# Substitutions in a minibinder against Cardiobacterium NosL

The target is NosL from Cardiobacterium.

Target sequence: MKTLITPLALALLLTACGDDKPTAAAEPVATIPTDARDYFNQMGVSDTGGSKGQVRRSDNGETLWFDSVRTTLTYLRLPETANQPLTAWVSAHDNAAQWLAVNDAWYVHTPEAPQLIGKDDYFPFADKAAAEKFAGEHQGKILRASDISEQELQL

Starting binder sequence: DDEEREALVKFLLENIDRTIKYHKEELRKTKKNDPNYKDIIKLLKIIIRKLKAMKKALKSGSISPEEFMEQYRRANIEFKIELLRLKHKEKNQ

Backbone model:
């Protein structure tokens, strides 16, 4: 059972069967742990600007943290992970407390991104109209997760 | 301004020190009975050496904070990808 593996998360699992894995939709963790570091670049997730990511591994219930949309998507696109049962979220640009399923978000990419958040990244929105407004204000392009290829992310 | 740049350098040095410390602890924890322990030890020694060199370069000013951030990101990503590859080779043996 995945709850047996998460002692520090203090995950509360209401399970009657013990050995059987419950079939439940994964939910995002609302609050980023203060000691969370980006899985790849090792920077404190809360130490940099911009939207953040989290990935839940279905095989062990582990949550991985990412300080950017780029590193979140990079994890999802690697050949070593692409066929794993994963659930992933990114925080909305206009509401950092809101976690968006990666495939449901509207992303803006803009040449102004380094000026705005200190790194080249993507700006996720729950609402298409909000994404369009932000893109118009910043000479941006609107994207879906499927538009952001492994090749683009490796640059 | 110079104060902001000095603060950024200090922040980056603190971050890389934490990362080196984590890898040294992982090196200490890696046991002979761990799967792929020889290859894991090799990867850990390589990343520690790279990070120490990058730290020295930042402290001496031979690379800029911007160059450091890019090299640091790249080195850490490459390390994690290699570690993932080792784990997938183990599953396929």

All structures, and the effect of every substitution, are computed predictions rather than measurements.

## Step 1: Phenylalanine in place of Ile77

Phenylalanine in place of Ile77, on the binder's third helix, is predicted to boost binding. The isoleucine rests against target Phe40. The ring keeps that contact and also reaches target Thr74, while a hydrogen bond forms between the backbones of residue 77 and Phe40. On the first helix, binder Asn15 trades its contact with target Met43 for hydrogen bonds to target Arg37 and Gln42. A larger, flatter side chain probably fills this site better, and the variant becomes the baseline.

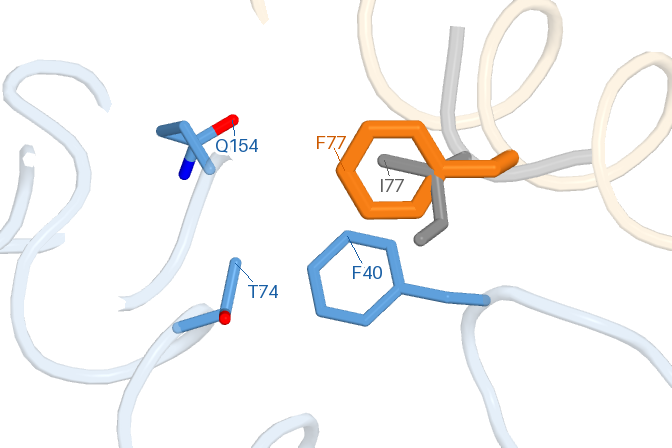
Phenylalanine in place of Ile77 near target Phe40, Thr74 and Gln154, with the old side chain gray, the new one orange and target residues blue. Here and below, any dashes link polar atoms that lie close in one sampled model; the text follows the consensus of the predictions, so the two can differ.

## Step 2: Isoleucine in place of Lys91

With isoleucine in place of Lys91, near the end of the third helix, predicted affinity is essentially unchanged. Neither side chain makes a lasting contact with NosL here, so there seems little to gain or lose. The baseline keeps its lysine.

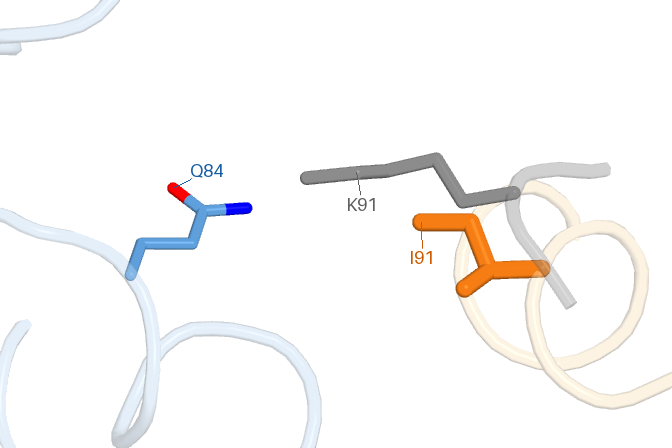
Isoleucine in place of Lys91, with target Gln84.

## Step 3: Serine in place of Lys80, methionine in place of Lys91

Serine in place of Lys80, together with methionine in place of Lys91, is expected to reduce affinity sharply. Binder Lys80 lies against target Tyr39 and Phe40, a reminder that lysine offers a long hydrocarbon stem as well as a charge. Serine reaches only Phe40, and binder Arg18 also loses its packing against target Arg37. Position 91 still has no steady partner, so the shortening at 80 is the likelier cause, although it is not tested alone. Neither substitution is kept.

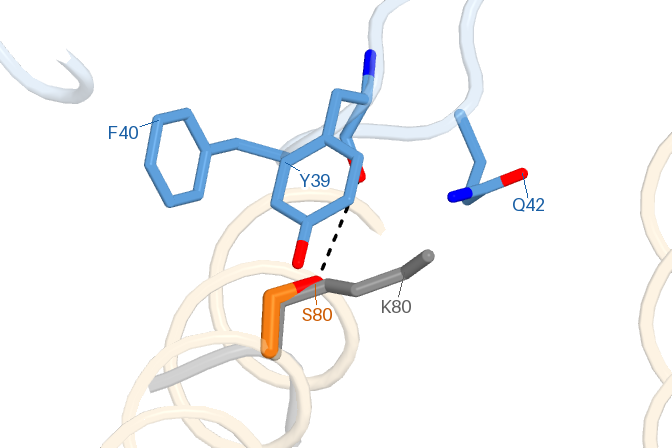
Serine in place of Lys80, with target Tyr39, Phe40 and Gln42.

## Step 4: Arginine in place of His23

Arginine in place of His23, on the first helix, is expected to enhance affinity. The histidine has no stable contact with the target, and the arginine only grazes target Gln42. A longer hydrogen-bond donor could suit that amide, but so faint a contact hardly explains the gain. Arg23 joins Phe77 in the baseline.

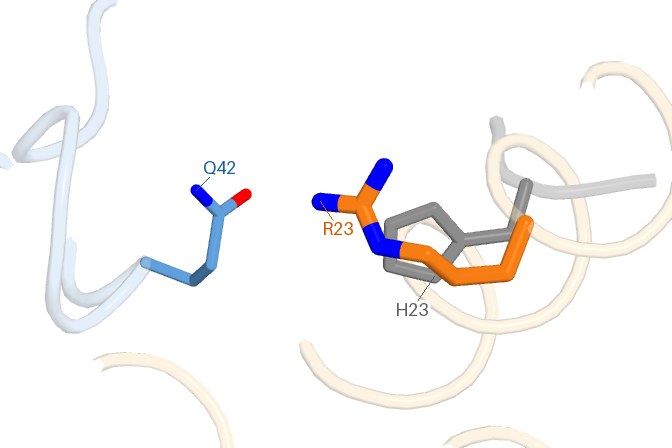
Arginine in place of His23, with target Gln42.

## Step 5: Methionine in place of Lys80, arginine in place of Leu84

With methionine in place of Lys80 and arginine in place of Leu84, a turn apart on the third helix, predicted affinity decreases. Methionine preserves the contacts with target Tyr39 and Phe40. Where the leucine touches target Glu80 and Thr81, the arginine hydrogen-bonds to Tyr39, lies against target Leu78 and forms a salt bridge with Glu80.

Meanwhile, binder Arg85 loses its own salt bridge to that glutamate, and binder Ile81 loses Leu78. The new arginine may simply be taking its neighbors' partners, though the missing lysine charge could also matter. The baseline stands.

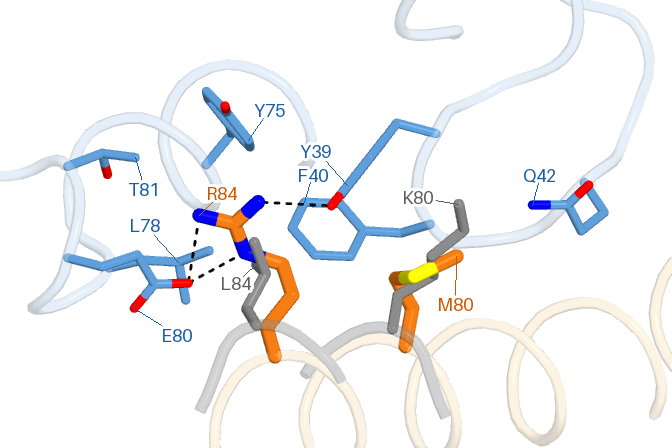
Arginine in place of Leu84 and methionine in place of Lys80, with target residues including Tyr39, Phe40, Leu78 and Glu80.

## Step 6: Phenylalanine in place of Leu84

Phenylalanine in place of Leu84 is predicted to diminish binding greatly. The ring retains the leucine's contacts with target Glu80 and Thr81 and adds target Leu78, so the contacts do not account for the loss. Perhaps a rigid ring is harder to accommodate beside the glutamate. Leucine stays.

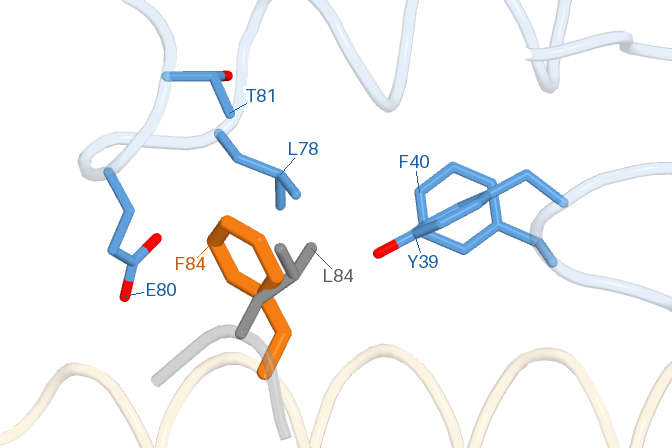
Phenylalanine in place of Leu84, with target Tyr39, Phe40, Leu78, Glu80 and Thr81.

## Step 7: Lysine in place of Asn76, glutamate in place of Lys80

When the binder carries lysine in place of Asn76 and glutamate in place of Lys80, predicted affinity decreases steeply. In the baseline, these two positions cover the target loop from Tyr39 to Gln42, with Asn76 hydrogen-bonded to the backbone of target Asn41. The variant cannot be placed reliably on NosL, so its contacts are unknown. Losing the amide, reversing the charge at 80, or both could be responsible, and the pair is dropped.

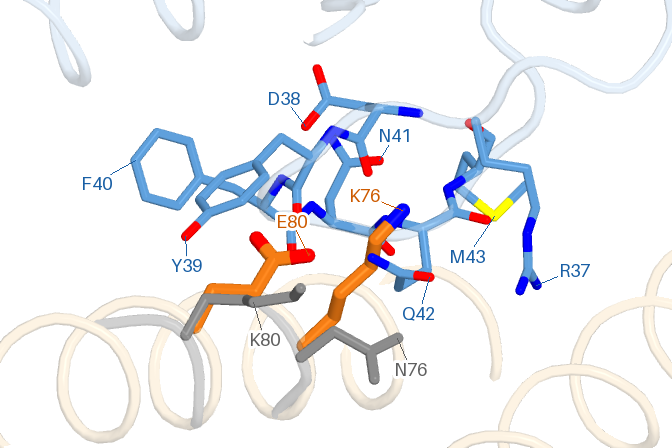
Lysine in place of Asn76 and glutamate in place of Lys80, laid onto the baseline's pose beside target Arg37 through Met43.

## Step 8: Lysine in place of Arg18

Lysine in place of Arg18, on the first helix, leaves predicted affinity about where it is. The binder's arginine sits against target Arg37, bringing two positive charges together, whereas lysine only brushes it. Reduced packing and reduced repulsion may roughly cancel. The baseline retains Arg18.

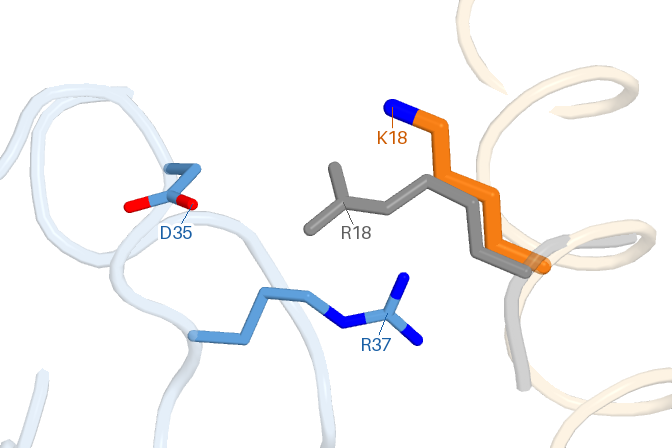
Lysine in place of Arg18, with target Asp35 and Arg37.

## Step 9: Glycine in place of Asn76

Glycine in place of Asn76 is expected to reduce affinity severely. The hydrogen bond to target Asn41 and the packing against Asn41 and Gln42 give way to a glancing contact with target Phe40. The binder shifts, and its Thr19, Arg73 and Phe77 each lose an interaction. This suggests that the asparagine helps set the binder's position on the loop, though glycine may also loosen the helix. The substitution is discarded.

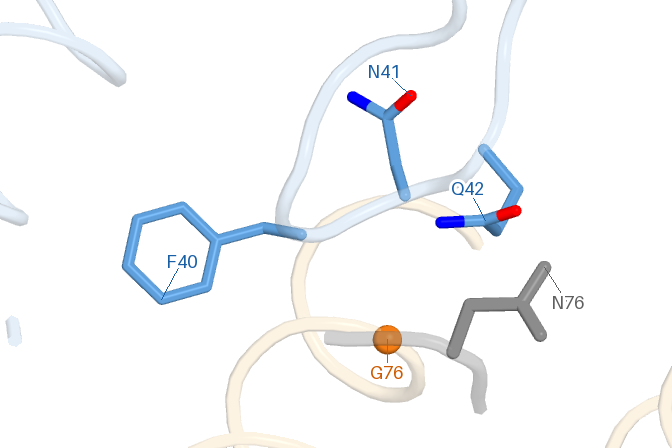
Glycine in place of Asn76, with target Phe40, Asn41 and Gln42.

## Step 10: Proline in place of Leu84, alanine in place of Arg85

Proline in place of Leu84 and alanine in place of Arg85 are together predicted to diminish binding. Both original side chains lean on target Glu80, and the arginine pairs with its charge. Their replacements scarcely reach it, with proline also skimming target Tyr39. Lost packing, the lost salt bridge and proline's tendency to distort a helix are all plausible causes that this step cannot separate. The baseline is unchanged.

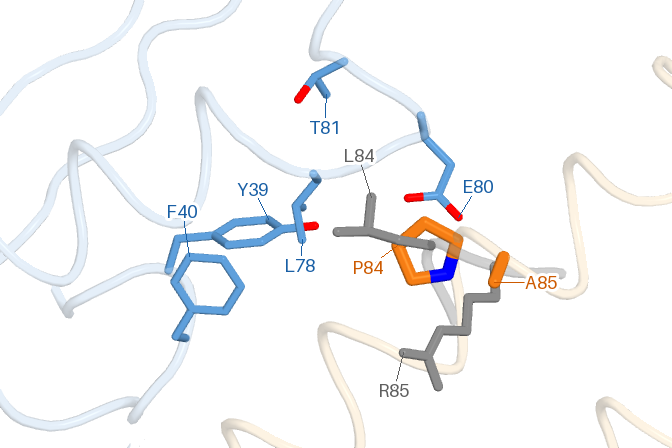
Proline in place of Leu84 and alanine in place of Arg85, with target Tyr39, Phe40, Leu78, Glu80 and Thr81.

## Step 11: Serine in place of Asn76

With serine in place of Asn76, predicted affinity decreases. Serine still touches target Asn41, but lacks the asparagine's hydrogen bond to its backbone and the contact with target Gln42. Binder Phe77 also loses its backbone hydrogen bond, and new contacts with target Met43 and Ile117 evidently do not compensate. The penalty is milder than with glycine, as one might expect if a short polar side chain does part of the job. Asn76 remains.

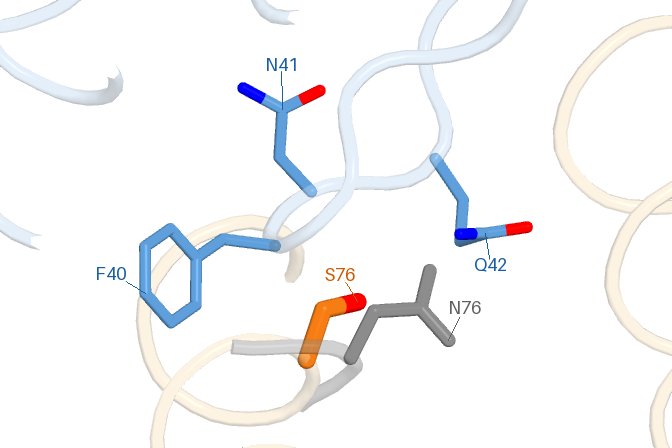
Serine in place of Asn76, with target Phe40, Asn41 and Gln42.

## Step 12: Asparagine in place of Tyr72

Asparagine in place of Tyr72, on the third helix, is expected to reduce affinity. The tyrosine spans target Gln42 and Met43, while the smaller amide makes only marginal contact with target Asn41 and Met43. Nearby, binder Arg73 loses Met43 and its salt bridge to target Asp67, and binder Asn76 loses its hydrogen bond. Although the first helix gains some packing, the ring appears to help seat its neighbors on the loop. Tyr72 is retained.

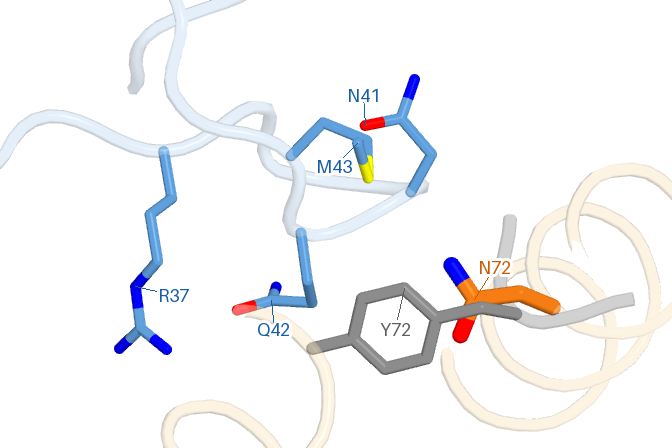
Asparagine in place of Tyr72, with target Arg37, Asn41, Gln42 and Met43.

## Step 13: Valine in place of Phe77, tyrosine in place of Leu84

Combining valine in place of Phe77 with tyrosine in place of Leu84 brings a large decrease in predicted affinity. Valine still meets target Phe40 and Thr74, but the backbone hydrogen bond is gone. Tyrosine keeps target Glu80 and loses Thr81. The binder also moves, breaking the bond from its Thr19 to target Arg37. Steps 1 and 6 suggest that both a branched aliphatic residue at 77 and a ring at 84 could contribute. Neither is carried forward.

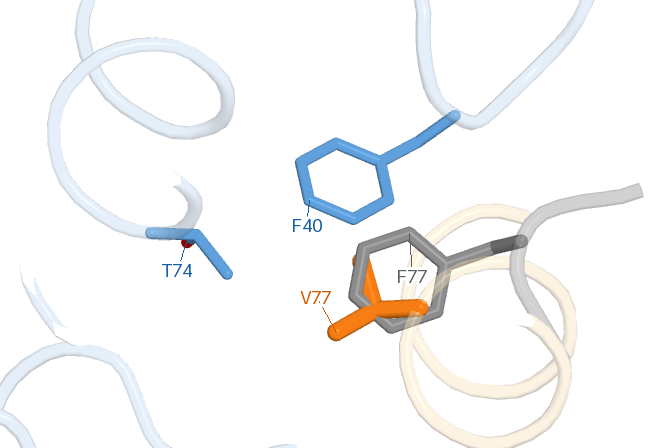
Valine in place of Phe77, with target Phe40 and Thr74.

## Step 14: Isoleucine in place of Tyr22, phenylalanine in place of Arg73

Isoleucine in place of Tyr22 and phenylalanine in place of Arg73 are together predicted to boost binding. On the first helix, isoleucine settles against target Arg37, which the tyrosine hardly reaches. On the third, phenylalanine keeps the arginine's contacts with target Asn41 and Met43 while giving up the salt bridge to target Asp67.

Elsewhere, binder Phe11 gains target Met43 and binder Thr19 gains target Gln42, while binder Asn76 loses its packing against Asn41 and Phe77 its backbone hydrogen bond. Methionine pairs well with aromatic rings, so better nonpolar packing may outweigh those losses, but neither substitution can be credited alone. Both enter the baseline.

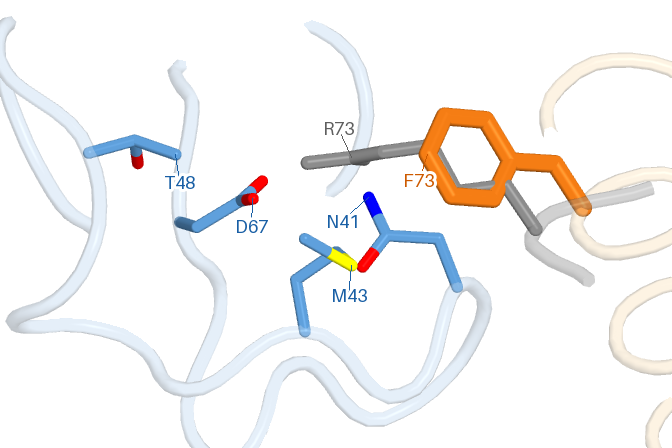
Phenylalanine in place of Arg73, with target Asn41, Met43, Thr48 and Asp67.

## Step 15: Glutamine in place of Asn76

With glutamine in place of Asn76, predicted affinity decreases relative to the new baseline. The side chain, longer by one methylene, contacts target Asn41 instead of Gln42. Binder Tyr72 gains a hydrogen bond to the Asn41 backbone, but binder Asn15 and Arg23 both lose the ones they make to Gln42 in the baseline. Length seems to matter here as well as the amide, and asparagine stays.

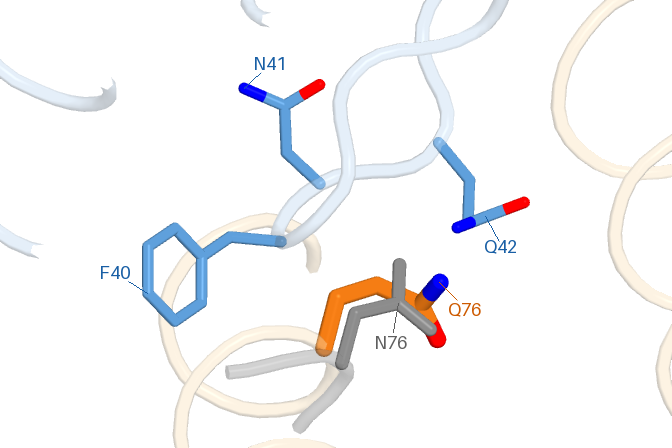
Glutamine in place of Asn76, with target Phe40, Asn41 and Gln42.

## Step 16: Lysine in place of Asn15

Lysine in place of Asn15, on the first helix, is predicted to diminish binding. The asparagine hydrogen-bonds to the backbone of target Gln42. Lysine instead lies along target Met43 and forms a salt bridge with target Asp47, but also brings its charge close to target Arg37. That repulsion and the missing hydrogen bond probably cost more than the ion pair returns. The baseline keeps Asn15.

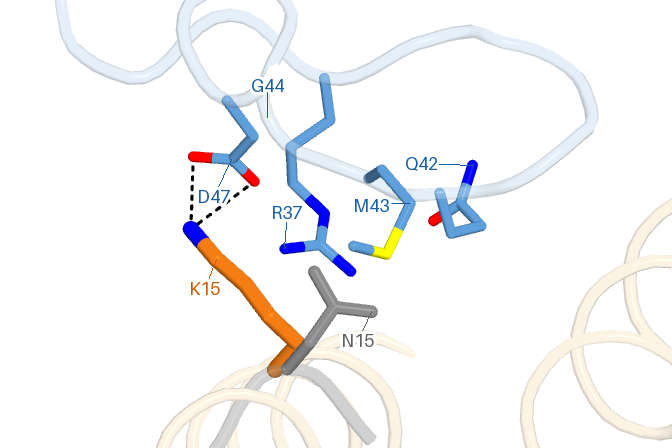
Lysine in place of Asn15, with target Arg37, Gln42, Met43, Gly44 and Asp47.

## Step 17: Glutamine in place of both Asn76 and Leu84

Glutamine in place of both Asn76 and Leu84 is expected to reduce affinity greatly. Binder Gln76 again switches from target Gln42 to Asn41. Binder Gln84 keeps the leucine's contact with target Glu80 and hydrogen-bonds to target Tyr39, but loses target Tyr75. On the first helix, Asn15 and Thr19 lose their hydrogen bonds and Ile22 comes away from target Arg37. Since the drop exceeds that for Gln76 alone, the substitution at 84 appears to add its own cost, possibly through lost nonpolar packing. The pair is not kept.

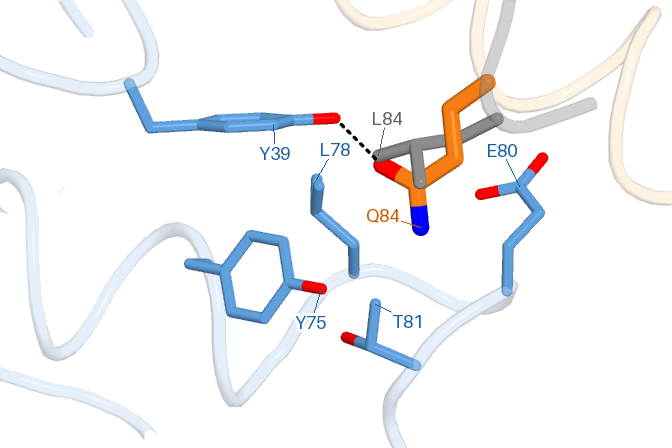
Glutamine in place of Leu84, with target Tyr39, Tyr75, Leu78, Glu80 and Thr81.

## The resulting design and what the predictions favor

The best design overall comes from step 14 and carries Ile22, Arg23, Phe73 and Phe77. Its predicted affinity is far above that of the starting binder, and its interface is modelled with confidence.

Final binder sequence: DDEEREALVKFLLENIDRTIKIRKEELRKTKKNDPNYKDIIKLLKIIIRKLKAMKKALKSGSISPEEFMEQYFRANFEFKIELLRLKHKEKNQ

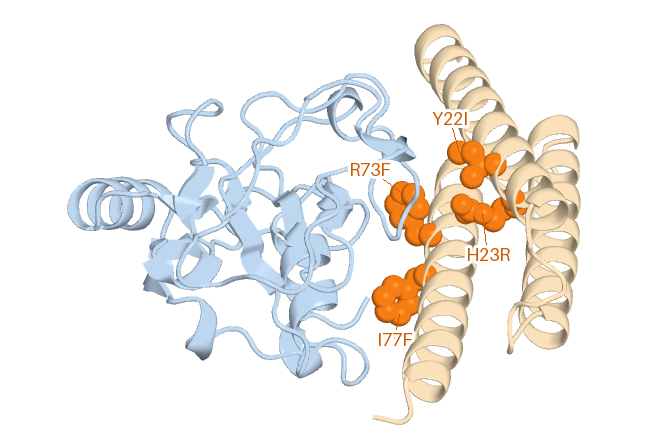
The whole final complex, with NosL pale blue, the binder pale orange and the side chains that differ from the start as orange spheres.

The predictions favor a binder whose first and third helices grip the NosL loop from Arg37 to Met43. Phenylalanine is preferred at binder position 77, against target Phe40, Thr74 and Leu155. Binder Phe73 and Ile22 are favored as a pair, meeting target Met43 and Arg37 respectively. Tyrosine fares better than asparagine at 72, although it is not among the final contacts. Around target Gln42, the preference is for polar side chains of suitable reach: asparagine at 15 and 76, and arginine at 23.

Farther along the third helix, the predictions favor keeping Lys80 against target Tyr39 and Phe40, and Leu84 and Arg85 beside target Glu80, though the evidence for Lys80 and Arg85 comes only from paired substitutions. Binder positions 18 and 91 are indifferent to the single substitutions tried. The models argue against shortening or lengthening Asn76, putting an aromatic ring or glutamine at 84, and placing lysine at 15 near target Arg37. New hydrogen bonds and salt bridges in several variants come with lower predicted affinity, so each should be weighed against the contacts it displaces.